# Fitting a helical minibinder to a DUF3783 protein

How can a small helical protein cover a greasy surface while accommodating the charges around it? That is the problem posed by this site on a DUF3783 domain-containing protein from Neglectibacter timonensis. Its helices, strands and loops put leucine, valine and methionine close to arginine, lysine and glutamate.

The target sequence: MSVPTILLYEIDPQKESRLKLLCLALKIKVRQVKKEEYQETLAALCGMEPLLGGLYSGSELGEEMLVMANFPTRLLEAFLQKYRRKKLAPIALKAVLTETNLRWDSLQLHEELKREHEEMHGVEKG

The starting binder, 85 residues long: QSEVESEITIFKKIFYIIMAIFEILEKKLKKKMKKASKEGNPELIREIRYKLEMLQRLRKYFQREYQRMMLRYFDREEEEEEEEQ

A model of the two together, with the target as the first chain:
Amino acid sequence: MSVPTILLYEIDPQKESRLKLLCLALKIKVRQVKKEEYQETLAALCGMEPLLGGLYSGSELGEEMLVMANFPTRLLEAFLQKYRRKKLAPIALKAVLTETNLRWDSLQLHEELKREHEEMHGVEKG
Amino acid sequence: QSEVESEITIFKKIFYIIMAIFEILEKKLKKKMKKASKEGNPELIREIRYKLEMLQRLRKYFQREYQRMMLRYFDREEEEEEEEQ
């Protein structure tokens, strides 16, 4: 049975500590993804396949991101409710691991989430 | 605000009804697999295995799509709360 896993990217240290406690209470495995690992596949980072072992030396993402993998739907609901109840500052870039993105690396995912986030807010134009 | 809660409640009910249907179908196929194995019918076993694989893929697809929708509603609630402030 796959273990529910959350990948954390460049999260503010205080928020990260609170997220870790929240995840511990819900039995969610936490992985803090290091910049050197950004070219690993998301599947590898979630332990579904071997790491390539490469060392990415480029730029950081520059913002917070999180990826939720292998969550039962009720667990995702509980996580989001606790996140809101604990009044944690929002993390704009959130994704669920899917068959479409599991072979992507973190850089590809980040680019796609940025594009989607900008399209949503650009279309509404406040 | 109760409009957002009503949408989430409706989608949640529909999702869990769909999941219950998948569970029933999966249990029926597993019973047929057990019978096919006792009868030594390899063609039927292969057919049932294929149907189980397809059913599991479809269930996972609906689960991920529902989870993506949950994230969108969560973000929408955050935006509405900020606007009320």

Every structure and outcome here is computed, and none has been checked by experiment.

Initially, the binder's first helix meets target Thr73, Arg74 and Glu77. Its second helix lies across target Leu76, Leu80 and Val96 and forms salt bridges with Arg84 and Lys94. Each step applies one or more swaps to the template, the best design so far. Headings name binder residues.

## Step 1: alanine in place of Glu79

What happens when this second-helix side chain shrinks to a methyl group?

Result: The design scores level with the template, which stays. Glu79 hydrogen-bonds to target His121, while alanine makes no lasting contact. The bond appears dispensable.

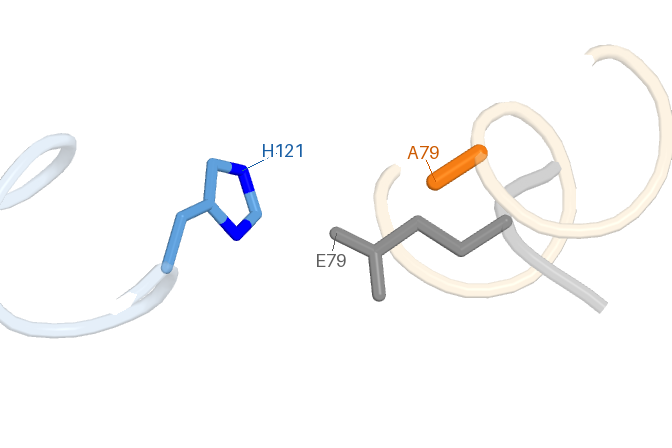
Alanine in place of Glu79 near target His121, with the old side chain gray, the new one orange and target residues blue. Each close-up shows one of several predicted models, with close polar atoms joined by dashes; the text counts only contacts that most of the models share.

## Step 2: arginine in place of Glu77

How does the second helix take a charge reversal?

Result: The calculation has no real preference, and the swap is dropped. Binder Glu77 only grazes target Arg84. Arginine packs against it but brings positive charges together, so added contact and repulsion may cancel.

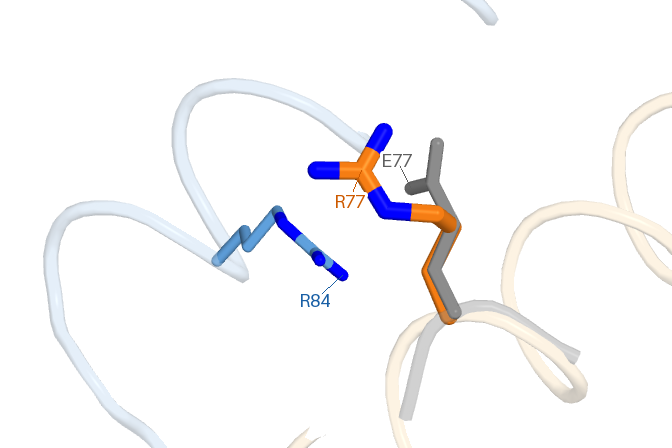
Arginine in place of binder Glu77, beside target Arg84.

## Step 3: tyrosine in place of Gln63, isoleucine in place of Leu71, glutamine in place of Glu81

What comes of adding a ring, moving a branch and removing a charge on the second helix?

Result: The trio scores far below the template and is discarded. In the template, Gln63 skims target Thr73, Leu71 nestles among target Met68, Leu80, Lys94, Ala95 and Val96, and Glu81 pairs with target Arg84. The variant cannot be placed reliably on the target, leaving the cause unclear.

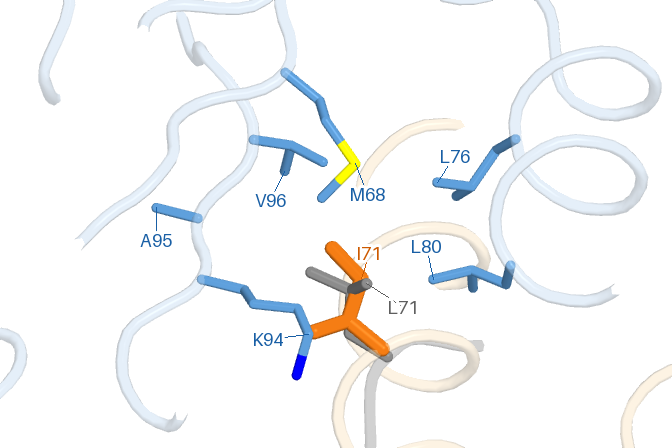
Isoleucine in place of binder Leu71, with target Met68, Leu80, Lys94 and Val96.

## Step 4: tyrosine in place of Phe74

Does a hydroxyl suit this second-helix ring?

Result: The calculation disfavors it, so phenylalanine stays. Phe74 rests against target Leu80, Tyr83, Arg84 and Lys94. Tyrosine loses Tyr83, and binder Met70 slips off target Leu80, although binder Glu79 gains packing on target His121. The polar tip may fit poorly among these side chains.

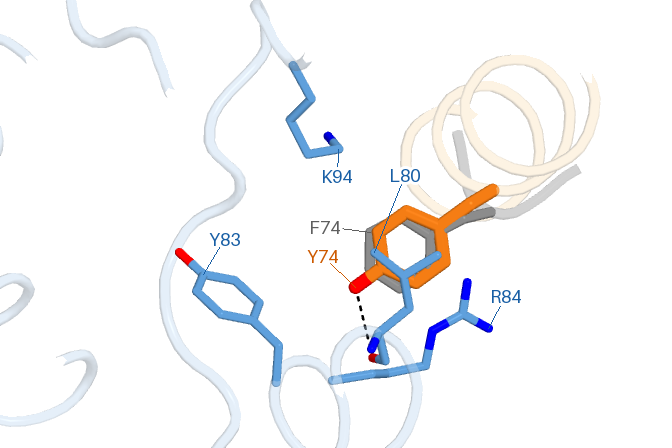
Tyrosine in place of binder Phe74, with target Leu80, Tyr83, Arg84 and Lys94.

## Step 5: histidine in place of Arg64, methionine in place of Gln67, isoleucine in place of Leu71

How does a less polar stretch of the second helix fare?

Result: It scores above the template and replaces it, carrying all three swaps forward. His64 touches target Thr98, as arginine did. Met67 gives up glutamine's hydrogen bonds to target Thr73 and the Phe71 backbone, and packs against Thr73, Leu76 and Val96. Ile71 keeps target Met68 and Lys94, trading its other partners for Leu76.

Binder Tyr16 gains a hydrogen bond to target Thr73 and packing on target Glu77, while binder Met70 loses its packing. Methionine at 67 plausibly suits the greasy floor, but no swap can be credited alone. Isoleucine at 71 is at least tolerable in this company, despite step 3.

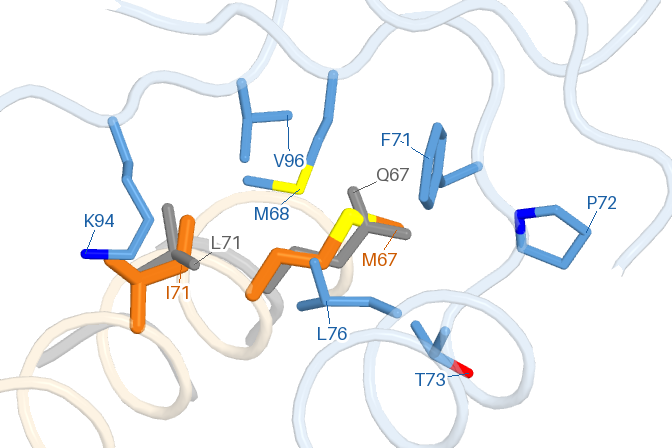
Methionine and isoleucine in place of binder Gln67 and Leu71, with target Met68, Thr73, Leu76, Lys94 and Val96.

## Step 6: tyrosine in place of Arg72, alanine in place of Phe74, glutamate in place of Asp75

What if the second helix gains one ring, loses another and lengthens an acid?

Result: The combination is disfavored and set aside. Tyr72 touches target Met120 just as arginine does, but Ala74 reaches only target Leu80, and Glu75 lacks aspartate's salt bridge to target Lys94. Binder Tyr16 also loses its bond to target Thr73. Any of these losses could contribute.

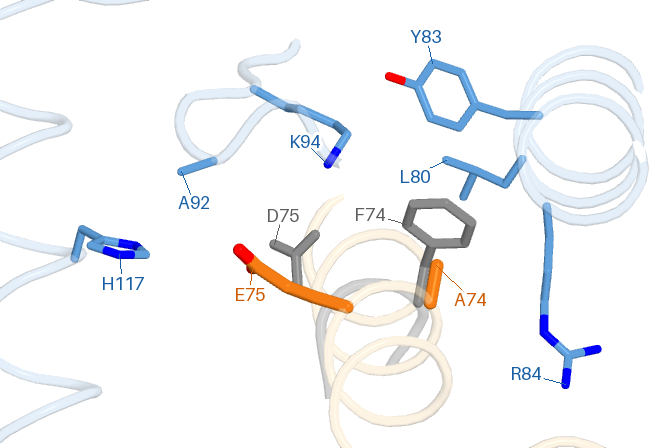
Alanine and glutamate in place of binder Phe74 and Asp75, with target Leu80, Tyr83, Arg84 and Lys94.

## Step 7: alanine in place of Lys34

Does trimming this first-helix lysine matter?

Result: The variant ties with the template, which is retained. Neither side chain makes sustained contact with the target.

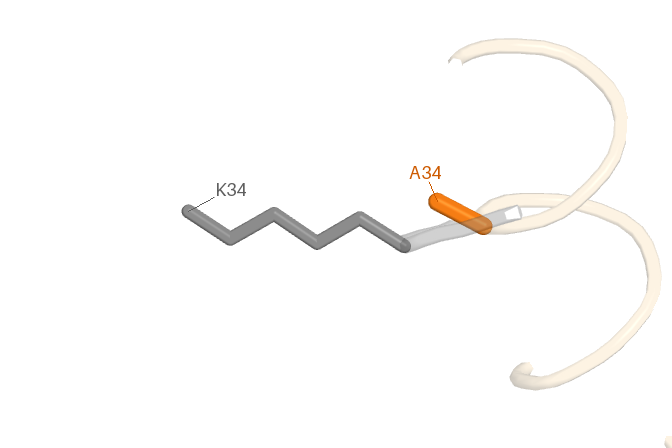
Alanine in place of Lys34, with no target residue close enough to show.

## Step 8: histidine in place of Tyr16, aspartate in place of Glu77, serine in place of Glu82

How do shorter side chains on both helices perform?

Result: They score below the template and are not kept. Tyr16 hydrogen-bonds to target Thr73 and Glu77 and leans on target Arg74, all of which histidine loses. Binder Asp77 preserves the salt bridge that glutamate now makes to target Arg84, and Ser82 forfeits only a brush with target Pro90. Binder Arg68 gains a bridge to target Glu116. Losing tyrosine is the likeliest cost, though it is not isolated here.

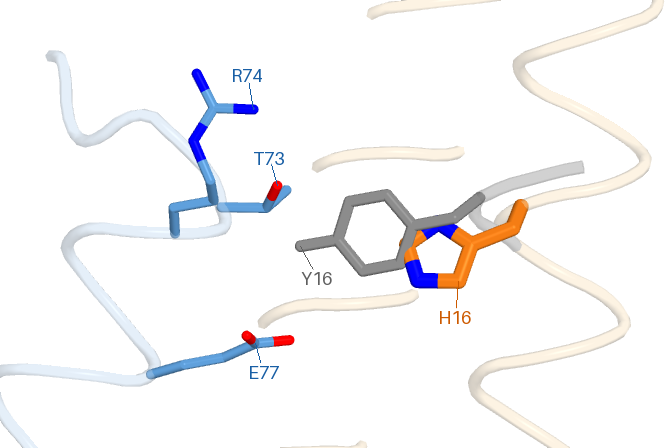
Histidine in place of Tyr16, near target Thr73, Arg74 and Glu77.

## Step 9: aspartate in place of Glu81

Does the length of this second-helix acid count?

Result: The calculation rates the two about equally, and glutamate remains. Both form a salt bridge with target Arg84, whose long, flexible side chain can presumably meet either.

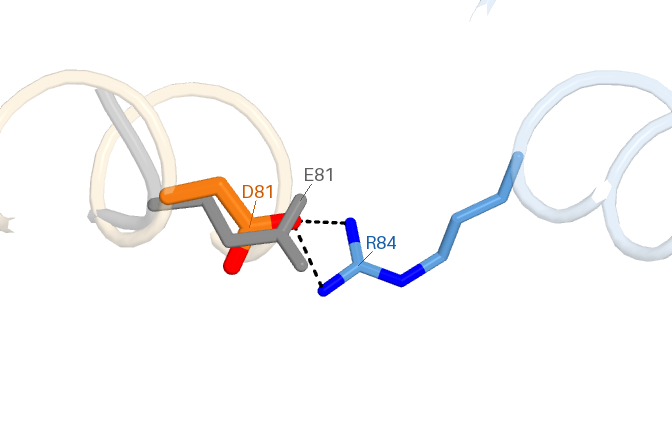
Aspartate in place of binder Glu81, beside target Arg84.

## Step 10: glutamine in place of Met70

What does an amide do midway along the second helix?

Result: The swap is disfavored, and the template stands. Met70 now only brushes target Leu76 and Leu80, whereas glutamine packs on Leu76 and hydrogen-bonds to target Glu77. However, binder Tyr16 and Gln63 lose interactions with target Thr73, and binder Tyr66 loses packing on target Glu77. The new bond seems to come at its neighbors' expense.

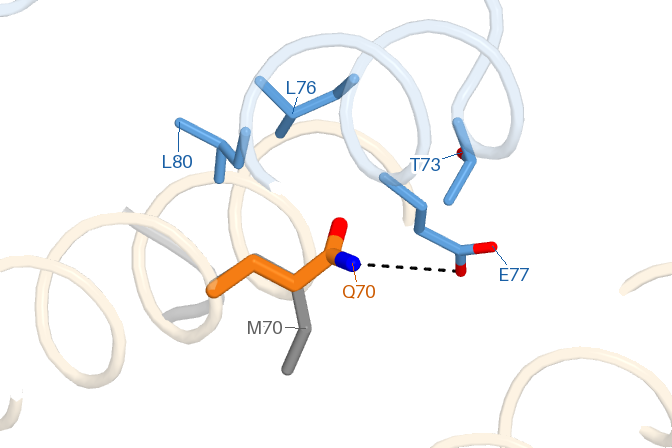
Glutamine in place of Met70, with target Thr73, Leu76, Glu77 and Leu80.

## Step 11: leucine in place of Gln63, tryptophan in place of Arg68, leucine in place of Phe74

How does the second helix respond to three hydrophobic replacements?

Result: The design falls far below the template and is dropped. In the template, Gln63 packs on target Thr73, Arg68 grazes target Thr98, and Phe74 covers the patch around target Leu80. No trustworthy arrangement emerges for the variant. Losing the phenyl ring is a suspect, but the other swaps could be responsible.

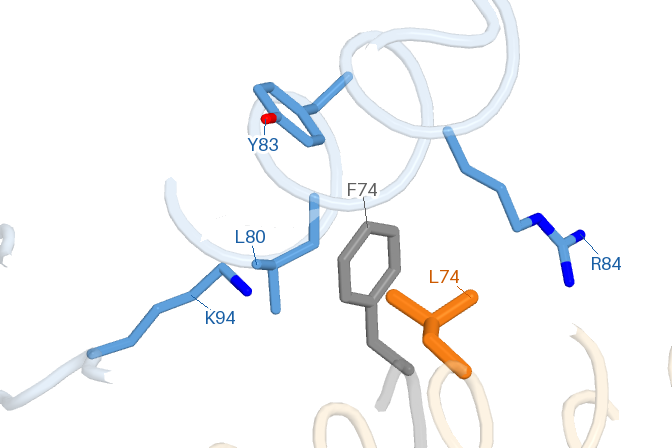
Leucine in place of binder Phe74, with target Leu80, Tyr83, Arg84 and Lys94.

## Step 12: serine in place of Met67, serine in place of Ile71, methionine in place of Glu77

What if the second helix turns more polar in its middle and greasier farther along?

Result: The calculation strongly disfavors this set, so none of it is kept. The template's Met67 and Ile71 cover target Met68, Leu76 and Val96, while binder Glu77 pairs with target Arg84. The variant's position is too uncertain to read contacts from, but small, polar serines would probably leave that hydrophobic floor bare.

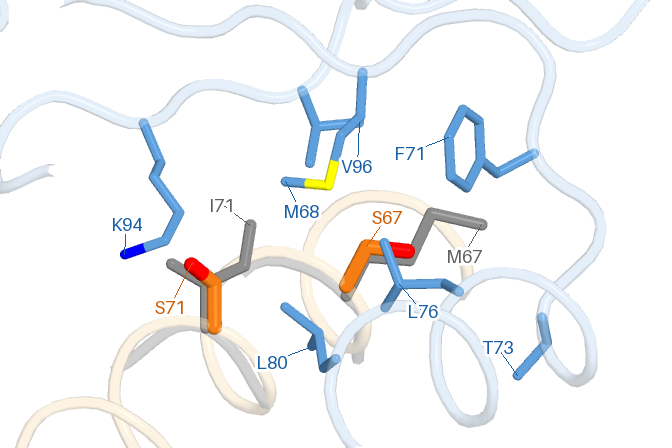
Serines in place of binder Met67 and Ile71, with target Met68, Leu76, Lys94 and Val96.

## Step 13: glutamine in place of Phe15

Can an amide stand in for this first-helix ring?

Result: It scores far below the template, and phenylalanine stays. Phe15 packs against target Thr73, which glutamine scarcely reaches. Next door, binder Tyr16 loses its hydrogen bonds and its packing on target Arg74. The ring may therefore help seat its neighbor, which would explain so large an effect.

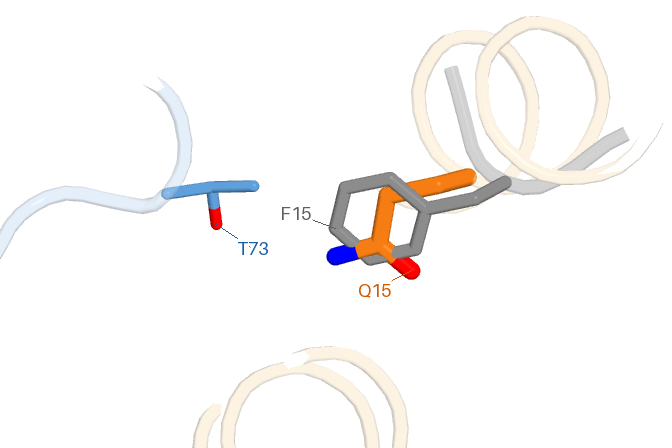
Glutamine in place of Phe15, near target Thr73.

## Step 14: leucine in place of Tyr16

How does a purely aliphatic side chain fare at this first-helix position?

Result: Leucine is disfavored and is not adopted. It loses tyrosine's contacts with target Thr73, Arg74 and Glu77. Binder Lys12 and Met70 pick up interactions with target Glu77, while binder Tyr66 loses one. Since histidine also loses contact here, tyrosine's reach and hydroxyl probably matter.

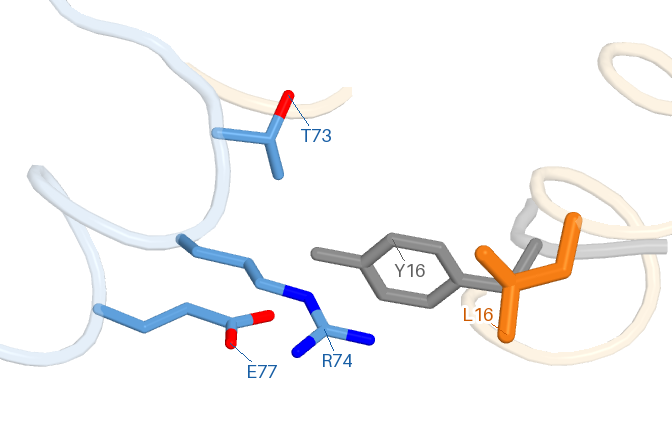
Leucine in place of Tyr16, near target Thr73, Arg74 and Glu77.

## Step 15: tyrosine in place of Glu23

What does a ring do farther along the first helix?

Result: The design scores about the same, leaving the template unchanged. Neither residue engages the target consistently, so the ring apparently has nothing to offer the interface.

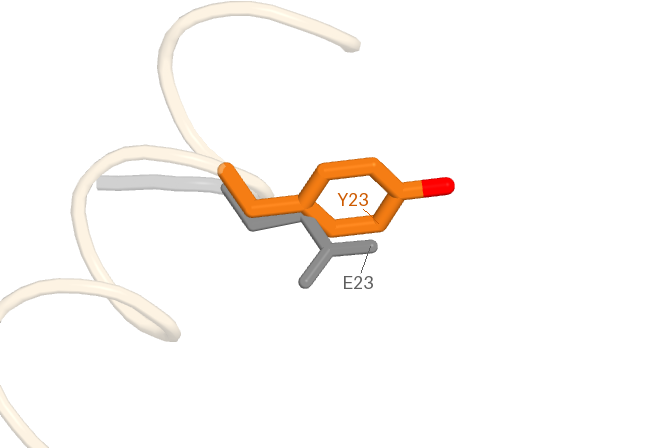
Tyrosine in place of Glu23, with no target residue within drawing range.

## Step 16: leucine in place of Phe15, histidine in place of Tyr16, aspartate in place of Glu81

What follows from replacing both adjacent first-helix rings and shortening a second-helix acid?

Result: This version scores below the template and is passed over. Leu15 and His16 both lose hold of the region around target Thr73, despite new contacts from binder Lys12, Met67 and Met70. Asp81 keeps its bridge to target Arg84 and is neutral alone, which points to the first-helix pair.

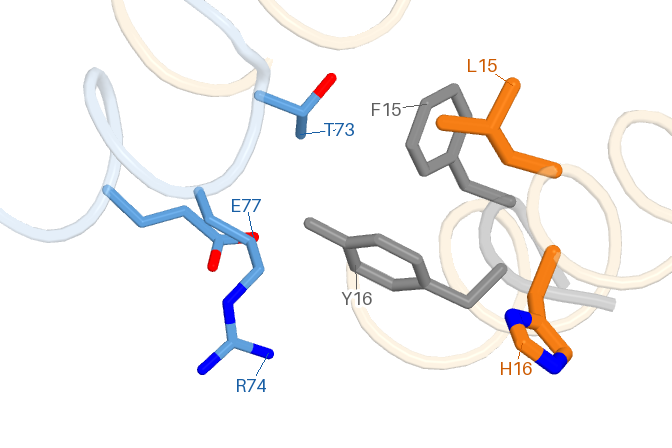
Leucine and histidine in place of Phe15 and Tyr16, near target Thr73, Arg74 and Glu77.

## Step 17: leucine in place of Glu77

How does an uncharged, branched side chain do at this second-helix position?

Result: Leucine is favored, and the variant becomes the template. It loses glutamate's salt bridge to target Arg84 but still packs against that residue. Binder Glu5 now bridges to Arg84, and binder Lys12 pairs with target Glu77, though it also nears the like-charged target Arg74. Binder Phe74 loses target Tyr83 and Lys94. Leucine may suit arginine's hydrocarbon stem while other acids satisfy its charge, but these mixed changes leave the explanation uncertain.

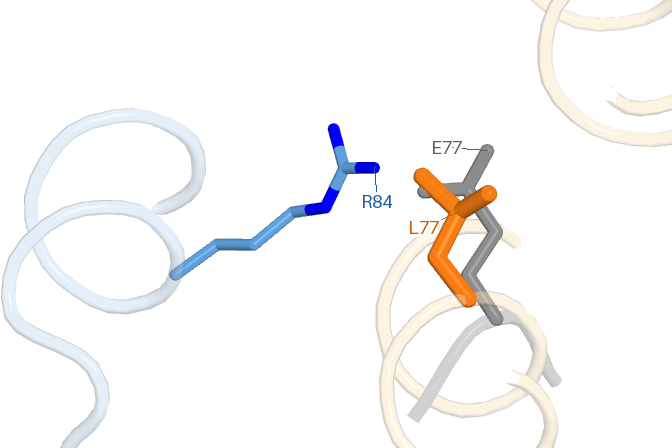
Leucine in place of binder Glu77, beside target Arg84.

## The best design

The design from step 17 is the best overall. It carries His64, Met67, Ile71 and Leu77, scores far above the start and has a confidently predicted interface.

Its sequence: QSEVESEITIFKKIFYIIMAIFEILEKKLKKKMKKASKEGNPELIREIRYKLEMLQRLRKYFQHEYMRMMIRYFDRLEEEEEEEQ

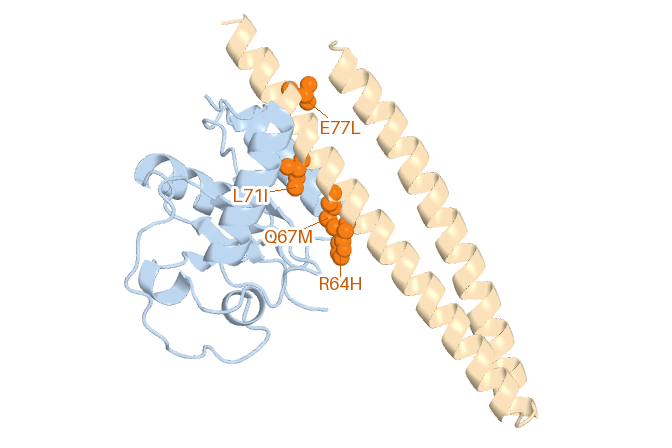
The final complex, with the target pale blue, the binder pale orange and side chains that differ from the start as orange spheres.

## What this target wants

The predictions favor a hydrophobic center on the binder's second helix. Met67 and Ile71, introduced together with His64, cover target Met68, Leu76 and Val96, while Phe74 lies against target Leu80 and Arg84. On the first helix, they favor Phe15 against target Thr73, beside a Tyr16 that hydrogen-bonds to target Thr73 and Glu77.

Around that center, the preferred design pairs binder Asp75 with target Lys94, binder Lys60 with target Glu99, and binder Glu5 and Glu81 with target Arg84. Either acid serves at binder position 81, while leucine is favored over glutamate at 77. Binder positions 23, 34 and 79 tolerate the swaps tried.

The calculations argue against replacing Phe15, Tyr16 or Phe74, putting glutamine at 70, or, less certainly, shrinking 67 and 71 to serine. A new hydrogen bond is no guarantee of a better predicted interface when neighboring contacts are lost along the way.